# Minibinder edits against diphthamide biosynthesis protein 4

The target is diphthamide biosynthesis protein 4 from Cimicomorpha.

Target sequence: MDNYYEILGCRPEAKLEELKESYHKLLLEYHPDKRTSSSEYFHKINEAWTTLRDPKERKLYDEILRQKELEEQTFLYGNYSLREMTHEPTTGMYSFPCRCGGMYNFTKKDFEEFNSYLVGCDQCSLMISVDLQT

Starting binder sequence: SGETERERRERREQLERDLRNVREQIRKLEARKKYLEKLIQRAIELIKERGGGPHARHLYRLLRILVRWYRRAVTLLARRRAVAVRIVRRLRAQ

Backbone model:
């Protein structure tokens, strides 16, 4: 999942007014009326603002972001790119060996909407983060 | 098996360390599972407050993320519990 604060170019501690100013600047820059390939980014900007402008939704999002960071601190063994994975074209399966002797296994269907994916070892509690962007 | 008393004791001590580590992992996963359940419930409540449907589209995305993490935590927990059972069985066979 893309970080909403990074999408808006703001720190997580930003006050609402700062988020709003950044949102309006980004809207002017990426408005789809110009029919550019940036329409996906425009939707990401709107989703970030819609969530962060509401105090209850922002609180939920901040808890989700904190949970992701805690997982990384507690169980994350490393960060890798998709190209570092072993790929079986016939099945579409990606794999990577774990230091414990187990494997990390996944397919692109497991995380279609995110730029990165947190996958757990099949034998131990360690996890790796796989970056889908090339 | 023909192993020495020292070798048997060392194997038992290693299994005991492994069991303590796995049980700690289980406790952490149980805590994570419960926390994700709490966040899922809050996401559902927010969706209801917004009337559901297209108005809550972004909240459904957050809910989907939480459910995926929850399912992974349940899977990992089951794996760790199975490992703990195998270690206990090996310790009993000592």
């Amino acid at each position: 999942m893309d970080n909403y604060y990074e999408i808006l170019g703001c720190r997580p501690e930003a006050k609402l007014e700062e988020l709003k100013e950044s949102y309006h600047k980004l809207l002017l820059e990426y408005h789809p009326d110009k029919r550019t390939s940036s329409s996906e980014y425009f939707h990401k900007i709107n989703e970030a603002w819609t969530t962060l402008r509401d105090p209850k939704e922002r609180k939920l999002y901040d808890e989700i972001l904190r949970q992701k960071e805690l997982e990384e601190q507690t169980f994350l063994y490393g960060n890798y790119s998709l190209r570092e994975m072993t790929h079986e074209p016939t099945t579409g399966m990606y794999s990577f060996p774990c230091r414990c002797g187990g494997m990390y296994n996944f397919t692109k269907k497991d995380f279609e909407e995110f730029n990165s994916y947190l996958v757990g070892c099949d034998q131990c509690s360690l996890m790796i983060s796989v970056d889908l962007q090339t | 098996s023909g192993e020495t008393e020292r070798e048997r004791r060392e194997r038992r001590e290693q299994l005991e360390r492994d069991l303590r580590n796995v049980r700690e992992q289980i406790r952490k996963l149980e805590a994570r599972k419960k926390y994700l359940e709490k966040l899922i419930q809050r996401a559902i409540e927010l969706i209801k407050e917004r009337g559901g449907g297209p108005h809550a589209r972004h909240l459904y995305r957050l809910l989907r993320i939480l459910v995926r993490w929850y399912r992974r935590a349940v899977t990992l927990l089951a794996r760790r519990r199975a490992v703990a059972v195998r270690i206990v069985r090996r310790l009993r066979a000592q």

All structures and effects on binding are computed estimates, and none has been tested experimentally.

## Mutant 1

The His58→Ile + Leu62→Lys + Trp69→Tyr mutant is predicted to engage the target about as strongly as the starting design, which is kept. Binder Ile58 loses the hydrogen bond to target Glu57, while binder Lys62 adds a salt bridge to target Glu47 and a hydrogen bond to Tyr4. These changes may offset each other. Binder Tyr69 still rests against target Gln67 and Lys68.

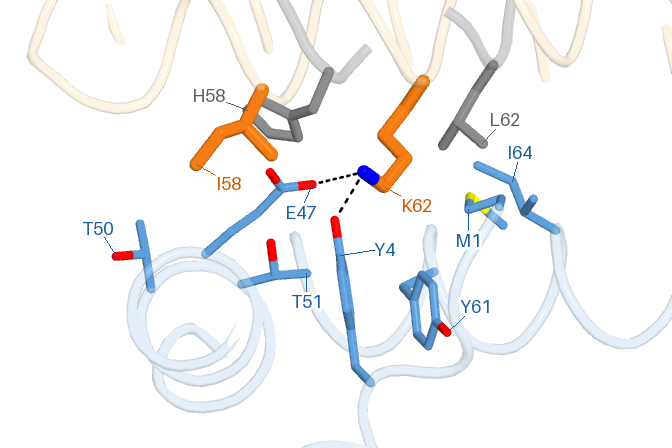
Leu62→Lys and His58→Ile near target Tyr4, Glu47 and Thr50, with old side chains gray, new ones orange and target residues blue. These views use one predicted model apiece and draw its polar contacts as dashes; a bond that most other predictions lack is treated as absent in the text.

## Mutant 2

Here Gln25→Asn + Glu49→Trp is examined, and predicted binding is essentially unaffected. The shorter amide at binder position 25 moves from target Ser125 to Phe75. Binder Trp49 gives up the salt bridge to target Lys56 without finding a steady partner, suggesting that this bridge is dispensable.

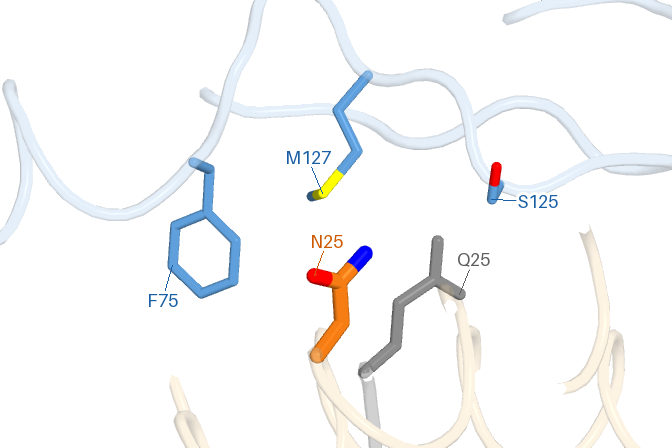
Gln25→Asn near target Phe75, Ser125 and Met127.

## Mutant 3

According to the model, Arg61→Glu + Arg72→Lys + Arg80→Gln likely has little effect on binding. Charge reversal at binder position 61 removes salt bridges to target Glu47 and Glu113. Binder Lys72, still positive, preserves the bridge to target Glu71, and binder Gln80 finds target Met127, which may limit the cost.

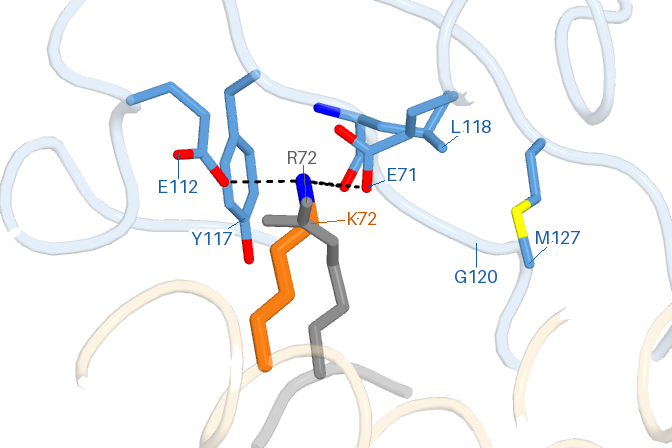
Arg72→Lys near target Glu71, Tyr117 and Leu118.

## Mutant 4

The Arg42→Gln + Leu46→Lys + Arg79→Tyr mutant is predicted to bind less strongly than the best design so far. Binder Lys46 trades packing against target Lys56 and Leu60 for a salt bridge to Asp54, which binder Arg50 no longer pairs with. Binder Tyr79 loses the hydrogen bond to the target Cys121 backbone, and binder Gln42 only grazes target Leu60. Any of these losses could contribute.

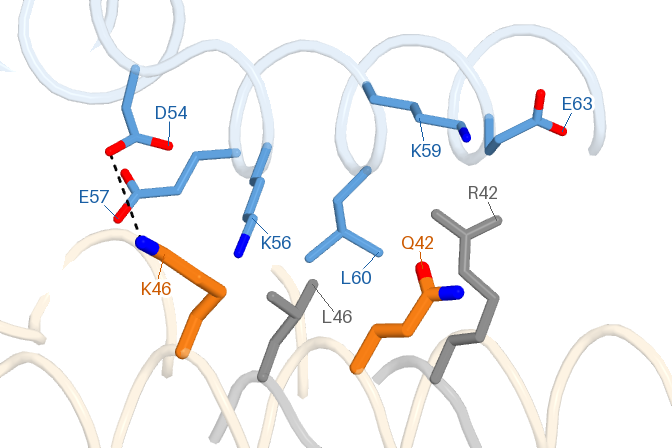
Leu46→Lys and Arg42→Gln near target Asp54, Glu57 and Leu60.

## Mutant 5

With Arg32→Ile + Tyr35→Phe + Leu66→Tyr, predicted binding is greatly diminished. The mutant cannot be placed reliably, so its contacts are unknown. The edits remove the groups that bonded to target Glu71 and Glu63, and put a bulky ring where binder Leu66 met target Ile64. Lost polar bonds and crowding are both plausible causes.

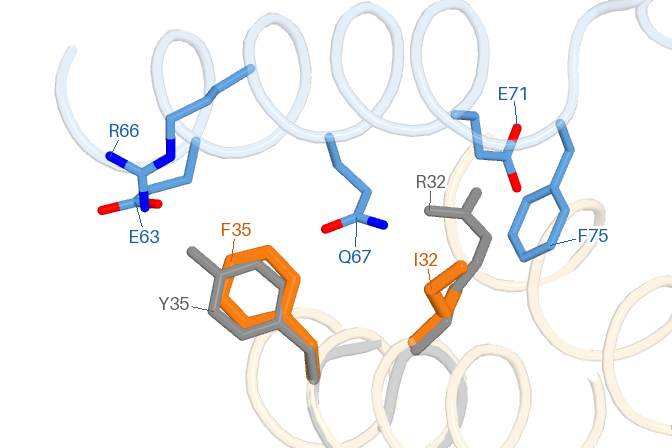
Tyr35→Phe and Arg32→Ile, overlaid on the earlier design's pose, near target Glu63, Gln67 and Glu71.

## Mutant 6

The model suggests that Arg42→Glu + Leu62→Ser + Trp69→Glu leaves binding about the same. Binder positions 62 and 69 give up most of their packing around target Ile64, and binder Glu69 approaches the like-charged target Glu71. Compensation may come from removing the positive charge beside target Lys59, and from new hydrogen bonds linking binder Asp18 and Asn21 to target Ser125.

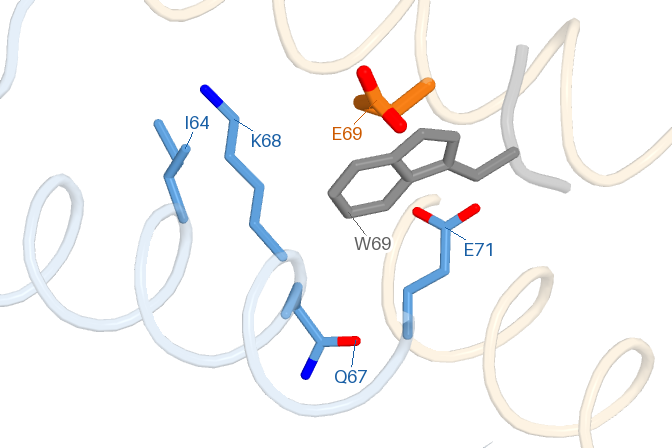
Trp69→Glu near target Ile64, Gln67, Lys68 and Glu71.

## Mutant 7

The Arg32→His + Tyr35→Phe mutant is expected to bind about as strongly as the best design so far. Binder His32 exchanges the salt bridge with target Glu71 for a hydrogen bond to Gln67. Binder Phe35 loses the hydrogen bond to target Glu63 but stays against Gln67, so this edit alone is unlikely to explain mutant 5.

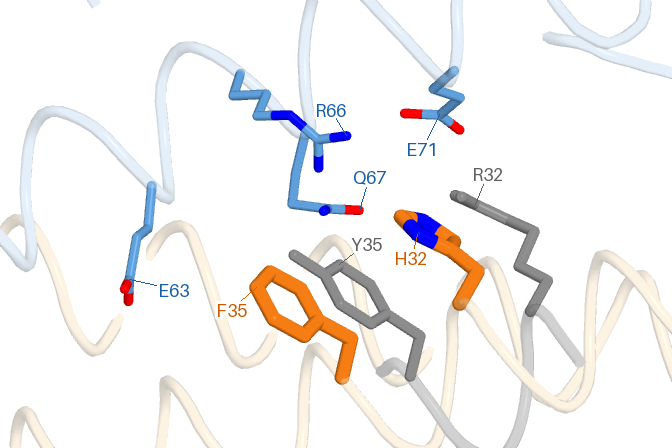
Arg32→His and Tyr35→Phe near target Glu63, Gln67 and Glu71.

## Mutant 8

Here Arg32→Leu + Arg50→Tyr + Leu62→His is examined, and computed binding falls sharply. The binder shifts, bringing its Leu32 to target Phe75, its Tyr50 to target Lys56 and its His62 to target Gln67. The arginines' salt bridges to target Asp54, Glu57 and Glu71 disappear, and together these may have held the helices in register.

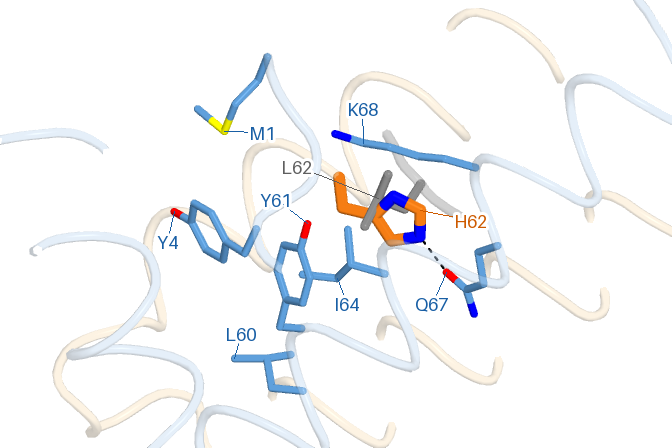
Leu62→His near target Ile64 and Gln67.

## Mutant 9

According to the model, Ala43→Ser + Leu66→Glu + Val83→Ala likely weakens binding severely, and no dependable bound structure emerges. Binder Ala43 and Val83 had only marginal contacts, whereas binder Leu66 lay against target Ile64. A charge facing that hydrophobic side chain is a plausible cause, although it is not tested alone.

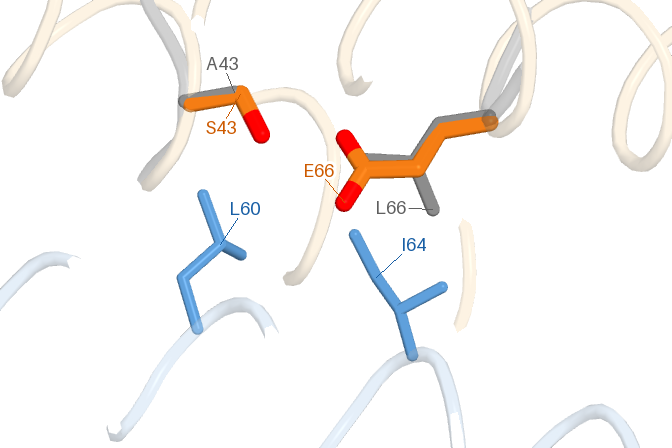
Leu66→Glu and Ala43→Ser, overlaid on the earlier design's pose, near target Leu60 and Ile64.

## Mutant 10

The Arg32→Glu + Glu49→Val + Arg50→Met mutant is predicted to engage the target far less strongly than the best design so far. Its placement is too uncertain to assign contacts. The replaced side chains formed salt bridges with target Glu71, Lys56, Asp54 and Glu57, and binder Glu32 could also repel target Glu71. As in mutant 8, losing both arginines may be costly.

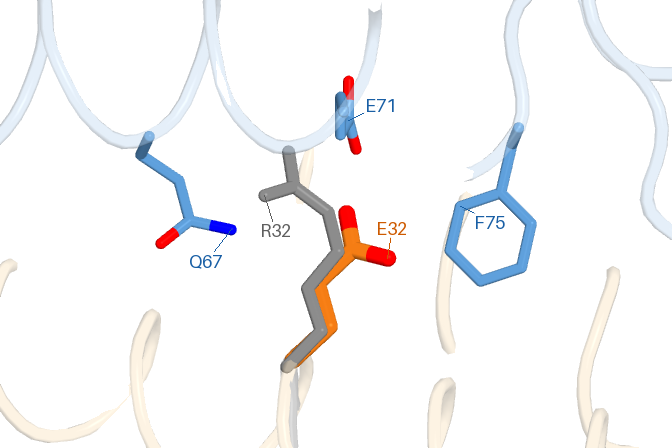
Arg32→Glu, overlaid on the earlier design's pose, near target Gln67, Glu71 and Phe75.

## Mutant 11

With Arg42→Trp + Arg86→Leu, modelled binding is essentially unchanged. Binder Trp42 replaces a like-charge approach to target Lys59 with packing across Lys59, Leu60 and Glu63. Binder Leu86 loses only a glancing contact with target Gln123. The contacts do not explain why the added packing brings no benefit.

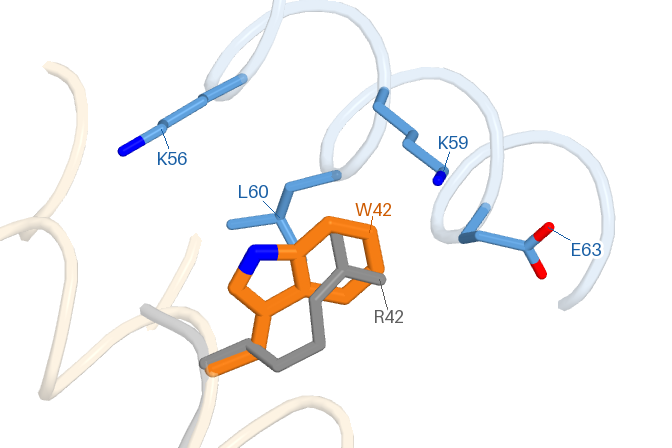
Arg42→Trp near target Lys59, Leu60 and Glu63.

## Mutant 12

The model indicates that Gln25→Arg + Leu39→Tyr likely diminishes binding greatly. Binder Arg25 leaves target Ser125 and only brushes Thr74. Binder Tyr39 still meets target Leu60 and Glu63, but the neighboring binder Tyr35 loses its hold on target Glu63 and Gln67. The larger ring may disturb the fit between helices.

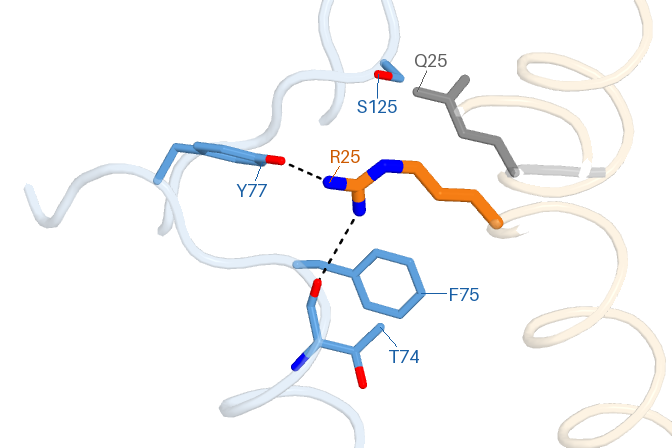
Gln25→Arg near target Thr74, Phe75 and Ser125.

## Mutant 13

The His58→Met + Leu62→Met mutant is predicted to bind about as strongly as the best design so far, still the starting sequence. Binder Met58 loses the hydrogen bond to target Glu57, but binder His55 forms one and may compensate. Flexible binder Met62 extends its packing from target Ile64 to Leu60 and Tyr61.

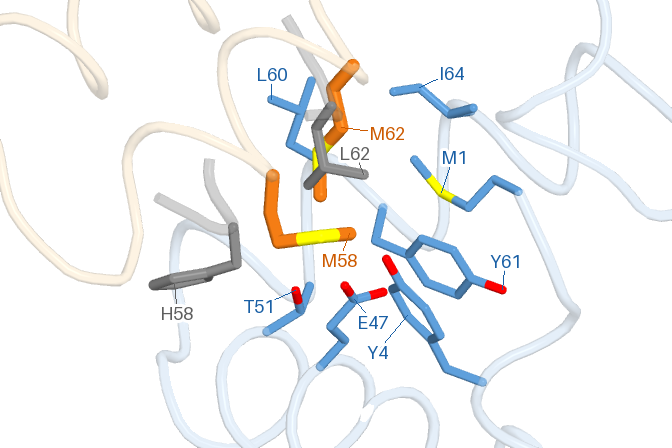
Leu62→Met and His58→Met near target Glu47, Leu60, Tyr61 and Ile64.

## Mutant 14

Here Tyr35→Val + Trp69→Met is examined. Predicted binding is enhanced, and both edits are carried forward. Both smaller side chains stay against target Gln67, although the hydrogen bond to target Glu63 and a contact with Ile64 are lost. Elsewhere, binder Leu29 gains target Phe75 and binder Leu76 gains target Met127. Trimming the two aromatics may let the helices settle onto these hydrophobic residues.

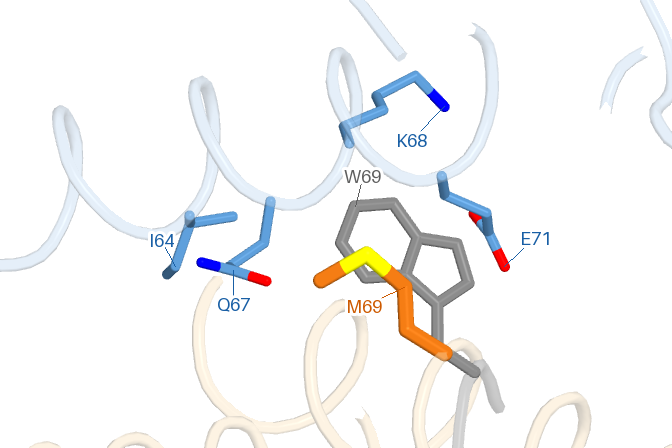
Trp69→Met near target Ile64, Gln67 and Lys68.

## Mutant 15

According to the model, Arg32→Phe + Glu49→Lys + Tyr70→Arg likely leaves binding level with mutant 14. Binder Phe32 replaces hydrogen bonds to target Gln67 with packing, and binder position 70 still has no steady partner. Binder Lys49 faces the like-charged target Lys56, again suggesting that the original salt bridge matters little.

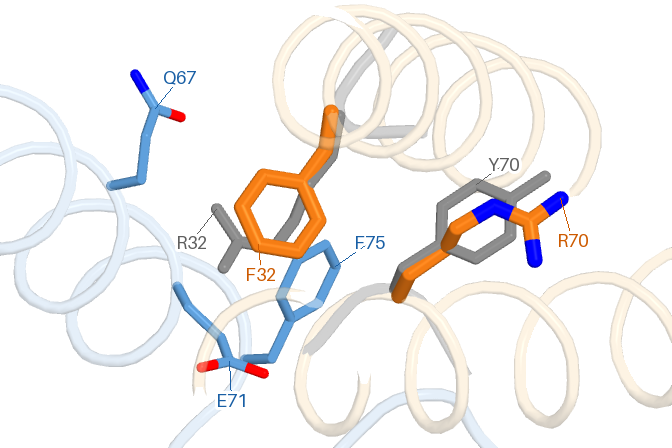
Arg32→Phe and Tyr70→Arg, with target Gln67, Glu71 and Phe75.

## Mutant 16

The Gln25→Leu + Leu59→Tyr + Arg79→Ser mutant is expected to bind less strongly than the best design so far. Binder Leu25 reaches target Phe75 and Met127, and binder Tyr59 hydrogen-bonds to target Glu57. However, the short binder Ser79 loses target Cys121 and Asp122, and binder Arg42 loses a salt bridge to target Glu63. These losses may outweigh the gains.

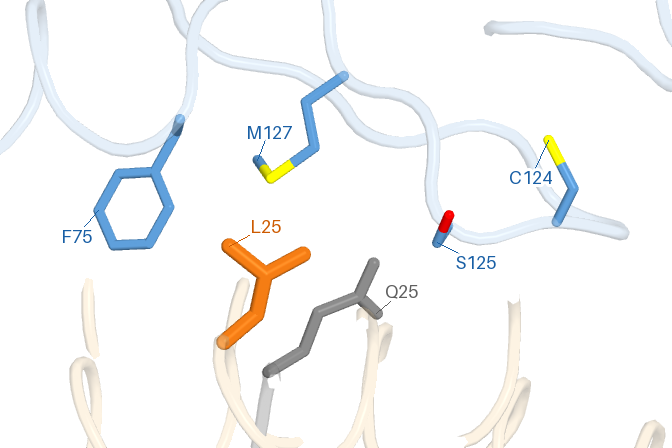
Gln25→Leu near target Phe75, Ser125 and Met127.

## Mutant 17

With Arg42→Thr + Arg61→His, predicted binding is about the same, and mutant 14 is kept. Salt bridges to target Glu63 and Glu47 disappear, but so does the like-charge approach to target Lys59. New packing of binder Thr42 on target Leu60 and binder Leu62 on target Tyr4 may complete the balance.

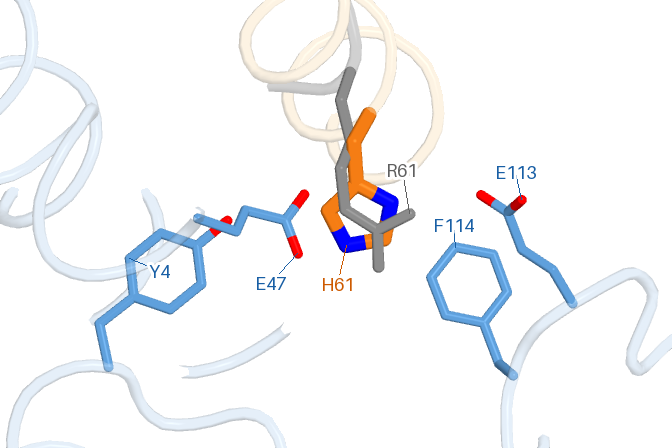
Arg61→His near target Tyr4, Glu47 and Glu113.

## Mutant 18

The model indicates that Leu29→Phe + Arg32→Met + Leu66→Ile likely enhances binding over mutant 14, and the edits are kept. Binder position 29 moves from target Phe75 to Leu118 and Met127, a hydrophobic pair that plausibly suits a ring. Binder Met32 loses the hydrogen bonds to target Gln67 but stays against Glu71, and binder Ile66 retains target Ile64. Binder Asn21 and Lys28 gain hydrogen bonds to target Ser125 and the Leu70 backbone, respectively. No single edit can be credited.

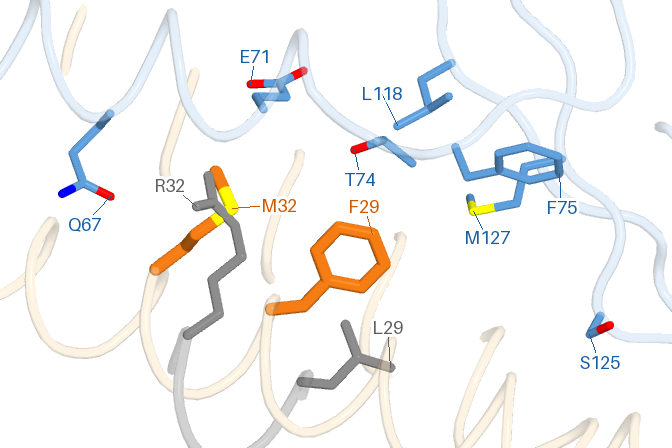
Arg32→Met and Leu29→Phe near target Glu71, Phe75, Leu118 and Met127.

## What the predictions favor

The best design overall is mutant 18, which carries Leu29→Phe + Arg32→Met + Tyr35→Val + Leu66→Ile + Trp69→Met. It is predicted to bind far better than the starting design, through a confidently modelled interface.

Final sequence: SGETERERRERREQLERDLRNVREQIRKFEAMKKVLEKLIQRAIELIKERGGGPHARHLYRLLRIIVRMYRRAVTLLARRRAVAVRIVRRLRAQ

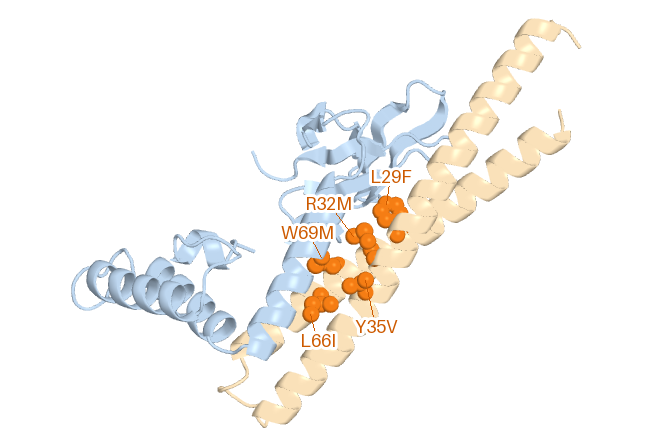
The final complex, with the target pale blue, the binder pale orange and side chains that differ from the start as orange spheres.

The predictions favor aliphatic side chains at binder positions 39, 46 and 66, covering target Leu60 and Ile64. Flanking this core, binder Arg50 pairs with target Asp54 and Glu57, while binder Arg79 hydrogen-bonds to the target backbone, at Asn105 in the final design. The gains accompany smaller nonpolar residues at binder positions 35 and 69 against target Gln67, and then a set of edits including binder Phe29 against target Leu118 and Met127 and binder Met32 against target Glu71. Binder positions 42, 49, 58 and 61 can accept varied chemistry.

Because every mutant combines edits, the cautions are inferences. In the binder, the predictions argue against tyrosine at 39, lysine at 46, tyrosine or glutamate at 66, replacing Arg79, and removing Arg32 and Arg50 together.